# Substitutions in a minibinder against an ACB domain-containing protein

The target is an ACB domain-containing protein from Flavobacteriaceae.

Target sequence: MSEQLDIAFKQAYQRASNTDMDMAPDVKLRIYGYYKQATYGGHHHFKSEEEHGLVRAFKFNAWQQVRHLTKDEAKKAYIDLVNQLDL

Starting binder sequence: MPDAEIERVVRETIQKHEGEASEAFRAAAVREVRAEIHKYEREDGPDDAQVIRKIRELVLIILNNLA

A model of the two together, with the target as the first chain:
Amino acid sequence: MSEQLDIAFKQAYQRASNTDMDMAPDVKLRIYGYYKQATYGGHHHFKSEEEHGLVRAFKFNAWQQVRHLTKDEAKKAYIDLVNQLDL
Amino acid sequence: MPDAEIERVVRETIQKHEGEASEAFRAAAVREVRAEIHKYEREDGPDDAQVIRKIRELVLIILNNLA
Repeated sequence: MSEQLDIAFKQAYQRASNTDMDMAPDVKLRIYGYYKQATYGGHHHFKSEEEHGLVRAFKFNAWQQVRHLTKDEAKKAYIDLVNQLDL
Repeated sequence: MPDAEIERVVRETIQKHEGEASEAFRAAAVREVRAEIHKYEREDGPDDAQVIRKIRELVLIILNNLA
């Protein structure tokens, strides 16, 4: 069960990563938030890339909005969003 | 520059470049850019034209760097 979800999540991630679709900033941030929650849960990942502080604030807030989800719930939400957008 | 004018310029810039952005996103952008503009005004003492250009620059940084 969990293995099937992980496979579906990886496939959805590959679809989202390969798309050239223009997306509203809200949609980009929601995709980001679900991805971070699905991957790391409540644990902040070490950031190895330089980001402008304003961008970091938006990404952090998007992740915080979905902190209540378990990793599996976040994977399902991510998959559902990618499917809804037909990426 | 008054906070209301900062908000107006932020919202105008977002509308020009991303007309489909939600109100929640727009409000968050106003909050974050306003904080940066108050810092800019405090540290550099800019005139109004410089402030407007800085607001536009910051909004574009946000819009162009979302994942």

Every structure and outcome here comes from computational prediction, with nothing measured at the bench.

## 1. E32V

Glu32, on the binder's second helix, lies against target Phe58. Replacing it with valine is predicted to be very harmful, and the binder can no longer be placed reliably on the target. Valine may be too short to cover the ring as glutamate's methylenes do, and its branched side chain is less suited to a helix.

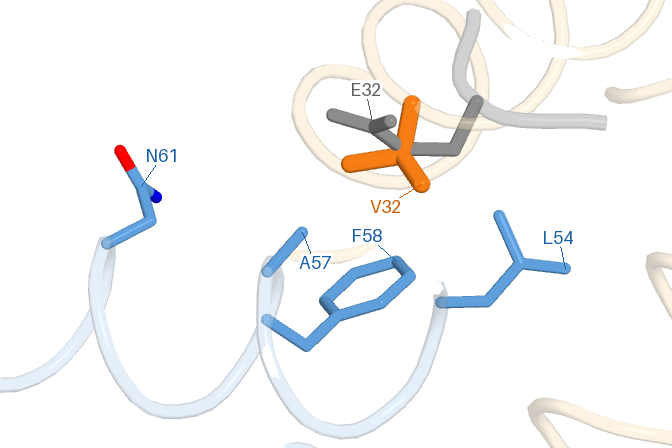
E32V beside target Leu54, Ala57, Phe58 and Asn61, with the old side chain gray, the new one orange and target residues blue. These views use one predicted model apiece and draw its polar contacts as dashes; the text goes by what most predictions agree on, which may be fewer bonds.

## 2. F25I+E32R

Binder Phe25 touches target Pro25, Leu29 and Phe58, sharing the last with binder Glu32. The pair of substitutions is predicted to do severe harm, leaving no dependable model of the complex. Losing a ring that spans three nonpolar residues is a plausible cause, though this variant cannot separate the two changes.

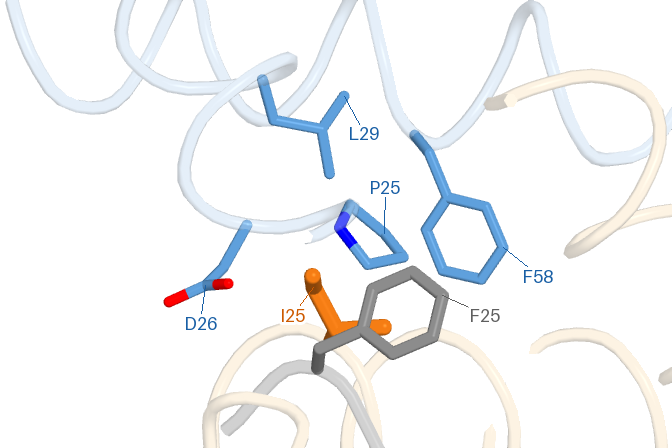
F25I with target Pro25, Asp26, Leu29 and Phe58.

## 3. A28G+I61E

Binder Ala28 meets target Phe58, while Ile61, on the binder's third helix, meets target His52. Together these substitutions are predicted to be harmless, with no real gain, so the starting design remains the running best. Gly28 only grazes Phe58, and Glu61 brushes target Val55. Neither original contact seems essential.

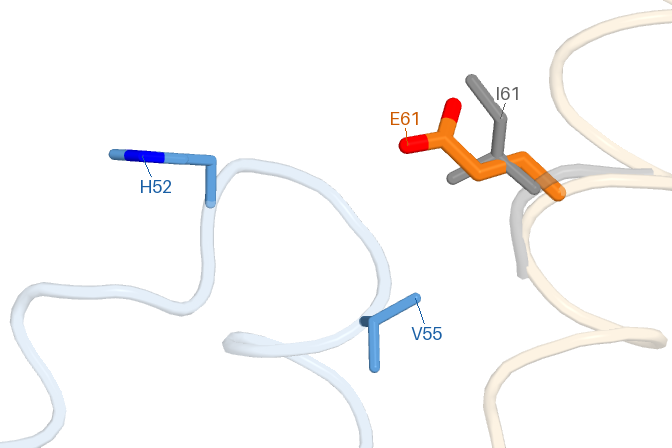
I61E near target His52 and Val55.

## 4. I62F

From the third helix, binder Ile62 contacts both Leu54 and Phe58 of the target. Phenylalanine here is predicted to be highly harmful. No convincing binding arrangement emerges, perhaps because a rigid ring cannot fit the space that isoleucine fills, although both are hydrophobic.

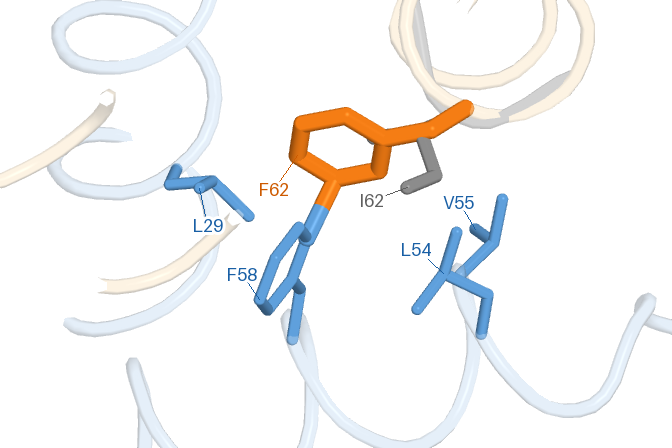
I62F among target Leu29, Leu54, Val55 and Phe58.

## 5. S22D

Ser22, in a binder loop, hydrogen-bonds to target Asp26 through both backbone and side chain. The change to aspartate is predicted to be harmful, and the binder's position becomes uncertain. The likely trouble is that a hydroxyl donor gives way to a negative charge facing another carboxylate.

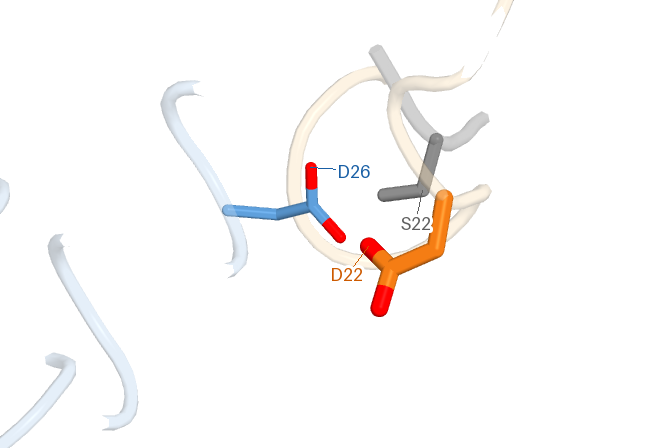
S22D beside target Asp26.

## 6. A67N

The binder's last residue, Ala67, makes only glancing contact with target Lys28 and Lys59. Asparagine is predicted to be helpful, and this variant becomes the running best. Asn67 forms a backbone hydrogen bond with Lys59, which probably secures the tail. Since the bond involves backbone, the side chain may act indirectly by changing how the terminus sits.

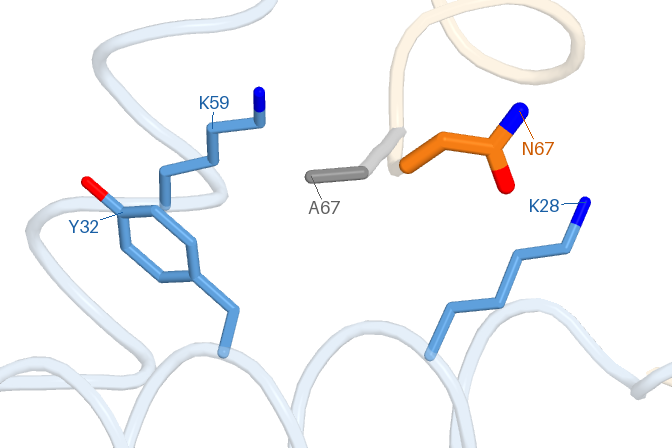
A67N with target Lys28, Tyr32 and Lys59.

## 7. V33K+I62M

Binder Val33 just reaches target Leu54, and binder Ile62 rests against Leu54 and Phe58. The prediction for this pair is strongly harmful, with no trustworthy placement of the binder. Flexible methionine may fill the Ile62 site poorly, or lysine may bring charge too close to a nonpolar patch. Either could account for the loss.

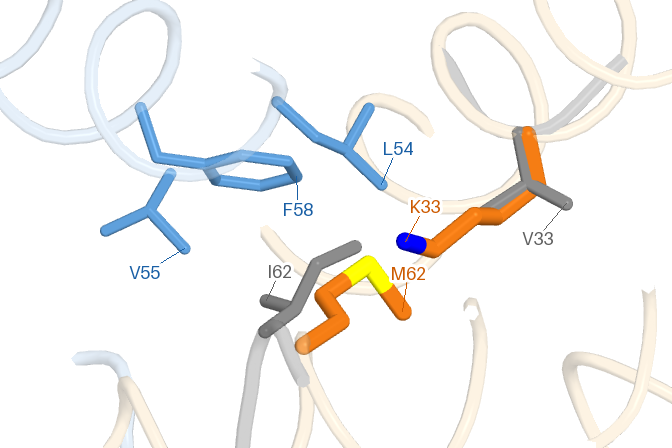
V33K+I62M laid onto the earlier design's pose, with target Leu54, Val55 and Phe58.

## 8. A28L+L58V

Binder Ala28 sits against target Phe58, and binder Leu58 against target Leu54. Enlarging the first while shortening the second is predicted to be harmful. Both new residues keep those partners, and binder Ala29 gains contact with Phe58, so the contacts do not explain the decline or show which substitution causes it.

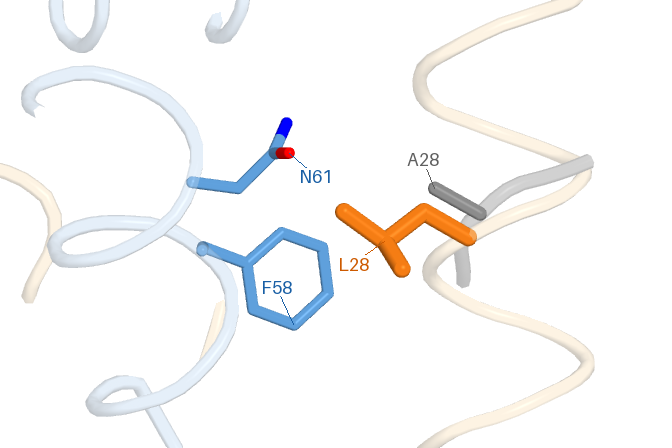
A28L near target Phe58 and Asn61.

## 9. E18A+E20N

In the loop before the binder's second helix, Glu18 lies against target Pro25 and Glu20 skims target Ala24. This combination is predicted to help, and both substitutions join A67N in the running best. Ala18 keeps the Pro25 contact, while Asn20 settles more fully against Ala24. Closer packing may contribute, as may removing negative charge near the target's Asp22 and Asp26, but neither substitution can be credited alone.

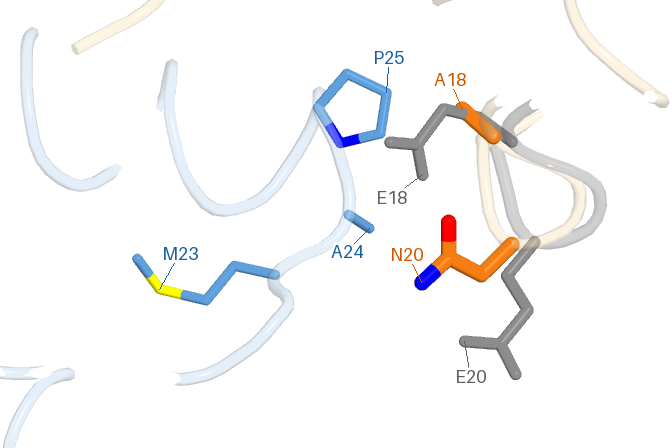
E18A+E20N alongside target Met23, Ala24 and Pro25.

## 10. F25K

This substitution puts lysine in place of binder Phe25, whose ring bridges target Pro25, Leu29 and Phe58. It is predicted to be very harmful, and the modelled complex becomes unreliable. With Phe25 changed alone, the case for its importance is firmer: a flexible, charged chain probably cannot replace a broad nonpolar face.

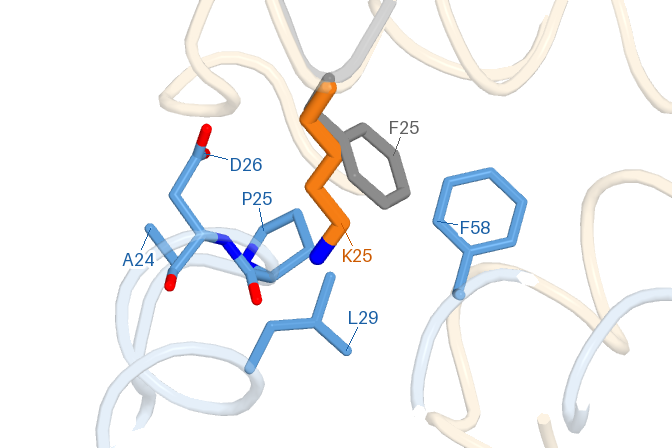
F25K laid onto the earlier design's pose, with target Ala24, Pro25, Asp26, Leu29 and Phe58.

## 11. S22R+F25Y

Binder Ser22 supplies the hydrogen bonds to target Asp26, and binder Phe25 covers the neighbouring hydrophobic patch. Changing both is predicted to do great harm, and no clear docking geometry results. Arginine may be too long to reproduce serine's bonds, and tyrosine may bury a hydroxyl without a partner. Their separate effects remain unknown.

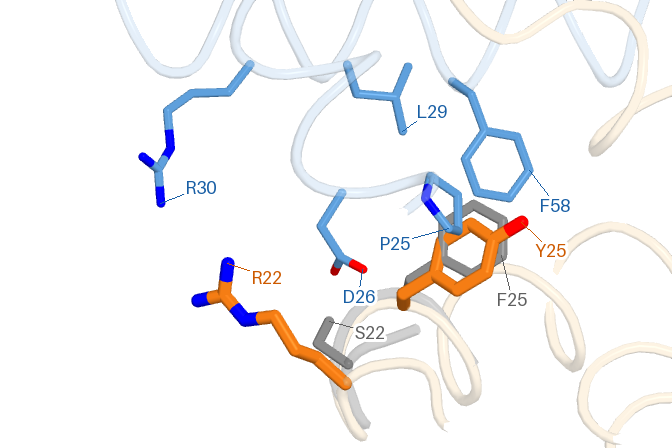
S22R+F25Y laid onto the earlier design's pose, with target Pro25, Asp26, Leu29, Arg30 and Phe58.

## 12. V51I

Val51, on the binder's third helix, has no consistent contact with the target. Isoleucine is predicted to be harmless but brings no benefit, and it is not carried forward. It finds no lasting partner either, which presumably explains why the extra carbon matters so little.

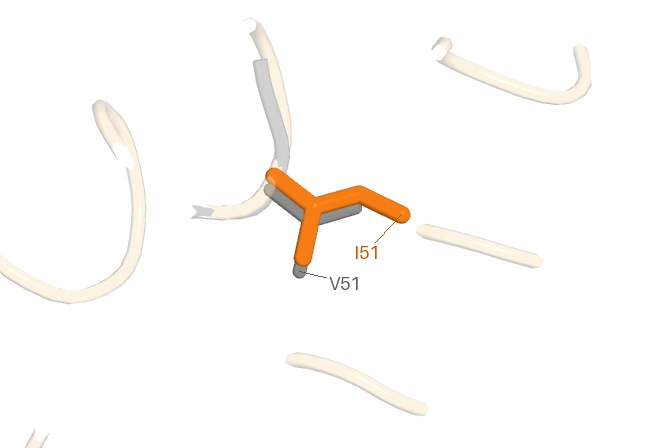
V51I, with no target residue close enough to be drawn.

## 13. L63P

Binder Leu63 touches target Pro25 from near the end of the third helix. Proline at this position is predicted to be severely harmful, leaving the binding mode unresolved. It lacks the amide hydrogen that a helix needs, so besides removing leucine's contact it may distort the segment carrying Ile62 and the tail.

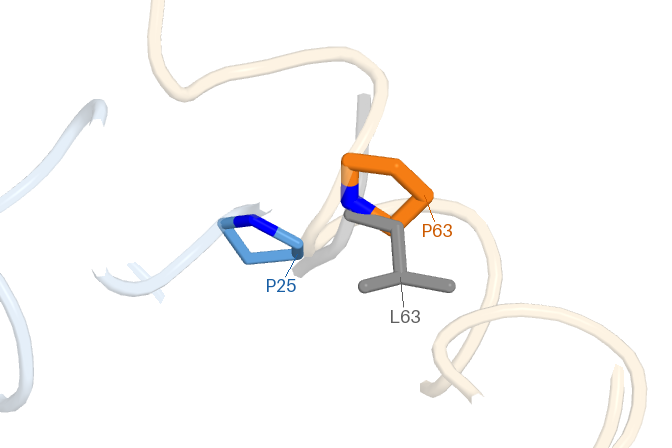
L63P beside target Pro25.

## 14. A29V

Ala29, on the binder's second helix, is at the edge of contact with target Phe58. The predicted effect of valine is neutral, so the running best keeps alanine. Val29 does press more fully against the ring, but added contact on an already well-covered residue apparently buys little.

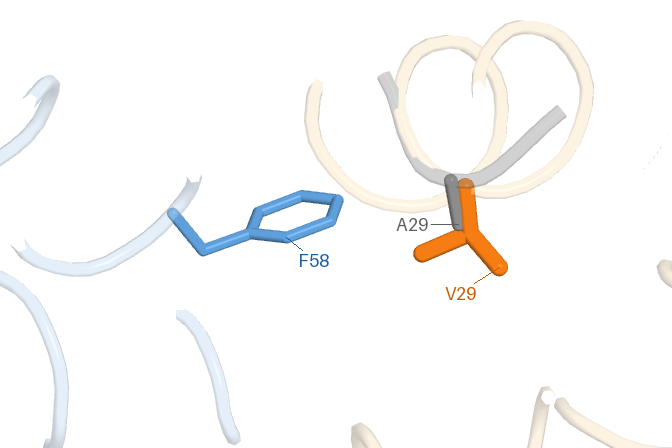
A29V next to target Phe58.

## 15. L66V

In the binder's tail, Leu66 nestles against target Pro25, Lys28 and Leu29. Shortening it to valine is predicted to be highly harmful. Val66 retains Pro25 and Leu29 but loses Lys28, and binder Asn67 loses its backbone hydrogen bond to target Lys59. Leucine's reach seems both to fill this site and to position the next residue.

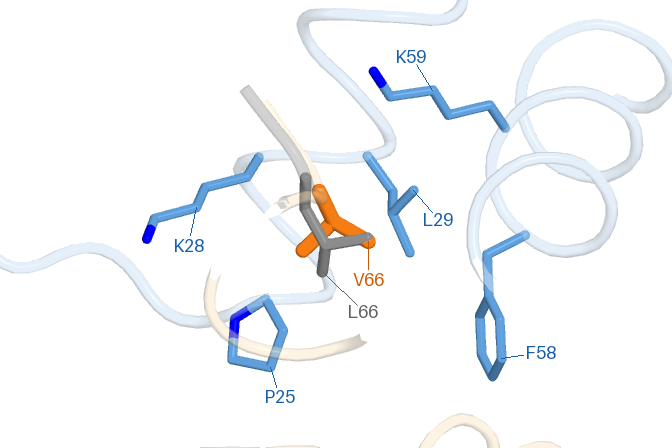
L66V with target Pro25, Lys28, Leu29, Phe58 and Lys59.

## 16. N20W

Binder Asn20 rests on target Ala24. A tryptophan here is predicted to be very harmful, even though it keeps Ala24 and adds target Met23. The contacts alone do not account for this. One possibility is that accommodating the bulky indole strains the loop that also holds Ser22.

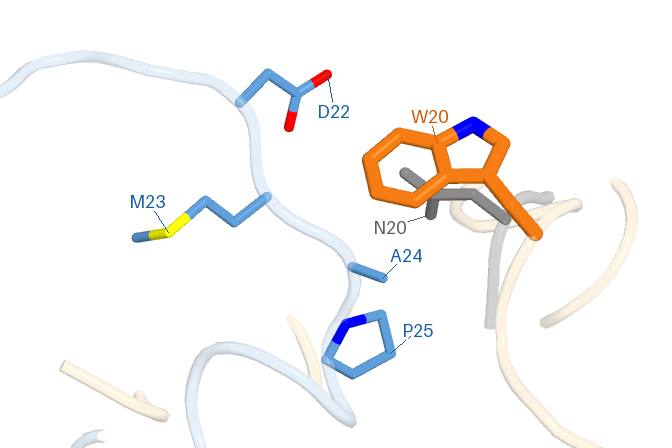
N20W near target Asp22, Met23, Ala24 and Pro25.

## 17. E32R

Binder Glu32, still against target Phe58, now becomes arginine with Phe25 left in place. The substitution is predicted to be helpful and enters the running best. Arg32 keeps Phe58 and also reaches target Ala57. A long side chain seems to suit this site, which fits valine's poor showing, and the change of charge may contribute too. The harm from F25I+E32R now looks more attributable to F25I, although that variant has a different background.

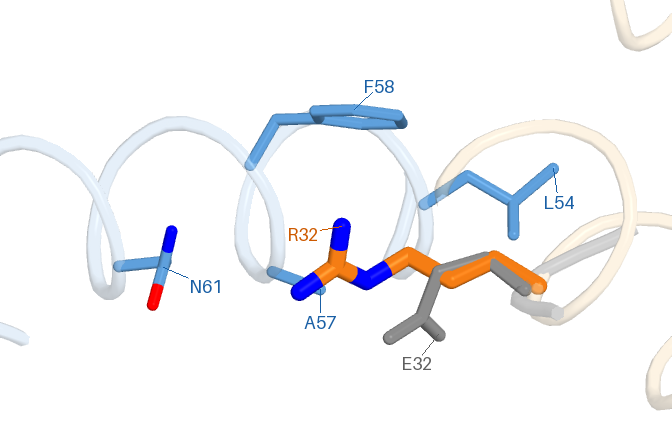
E32R with target Leu54, Ala57, Phe58 and Asn61.

## 18. L58D

Binder Leu58 contacts target Leu54 from the third helix. Aspartate is predicted to be harmless, performing about as well as the running best without displacing it. Asp58 still touches Leu54. The position may be exposed enough for a carboxylate to stay solvated, and its tolerance hints, without proof, that A28L is the costlier half of A28L+L58V.

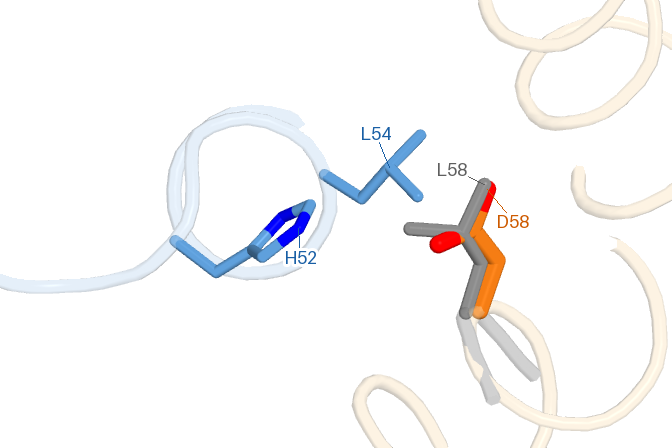
L58D near target His52 and Leu54.

## 19. N65L

In the running best, binder Asn65 lies against target Val55 and makes a backbone hydrogen bond with target Lys59. Leucine is predicted to be strongly harmful. It keeps the Val55 contact, but the backbone bonds from binder positions 65 and 67 to Lys59 both disappear, and a new hydrogen bond from Asn67 to target Lys28 does not compensate. Asparagine readily adopts turn conformations that leucine disfavours, so it may be shaping the tail.

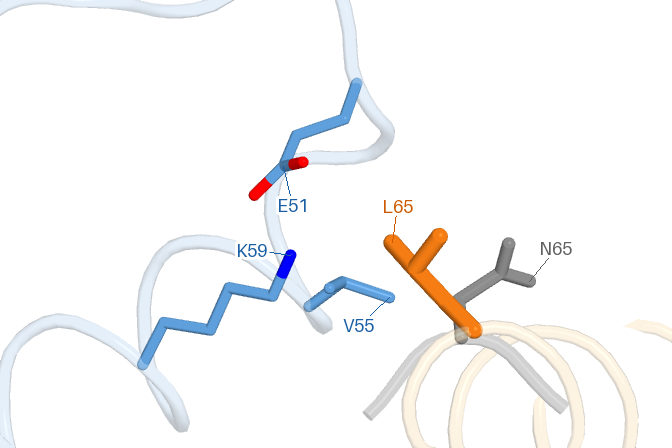
N65L with target Glu51, Val55 and Lys59.

## The final design

The best design overall is variant 17, which carries E18A+E20N+E32R+A67N. It is predicted to be far better than the starting design, and its interface is modelled with confidence.

Final binder sequence: MPDAEIERVVRETIQKHAGNASEAFRAAAVRRVRAEIHKYEREDGPDDAQVIRKIRELVLIILNNLN

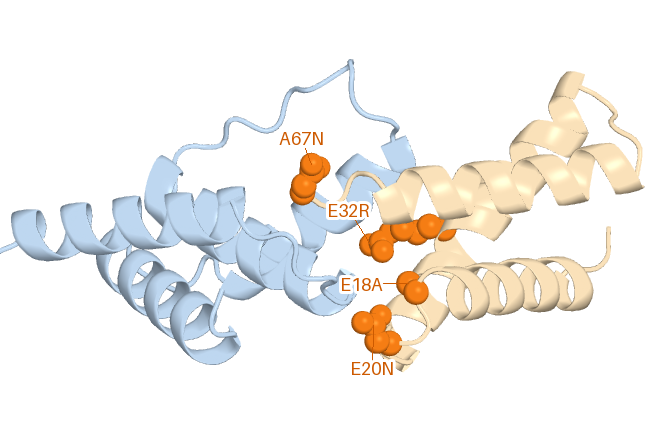
The whole final complex, with the target pale blue, the binder pale orange and the side chains that differ from the start as orange spheres.

## What this target wants from a binder

The predictions favour a closely fitted nonpolar surface over target Pro25, Leu29, Leu54 and Phe58. On the binder, that means phenylalanine at 25, isoleucine at 62 and the full reach of leucine at 66, with an intact helix through Leu63. Beside this core, binder position 32 does best with a long side chain, arginine being the preferred one of those tried as it spans target Ala57 and Phe58.

Polar contacts flank the core. In the binder's loop, the predictions favour a small hydrogen-bond donor, Ser22, facing target Asp26, together with the uncharged pair Ala18 and Asn20. In its tail, they favour asparagines at 65 and 67, with backbone hydrogen bonds to target Lys59.

Binder positions 29, 51, 58 and 61 each accept at least one replacement with no predicted gain, and position 28 appears safest kept small. The changes to avoid in the binder are charge at 22 or 25, an aromatic ring at 62, tryptophan at 20, valine at 32 or 66, proline at 63 and leucine at 65. Extra hydrophobic bulk brings no predicted benefit in these variants, even when it adds contacts. The favoured designs preserve the fit of the core and the hydrogen bonds on either side of it.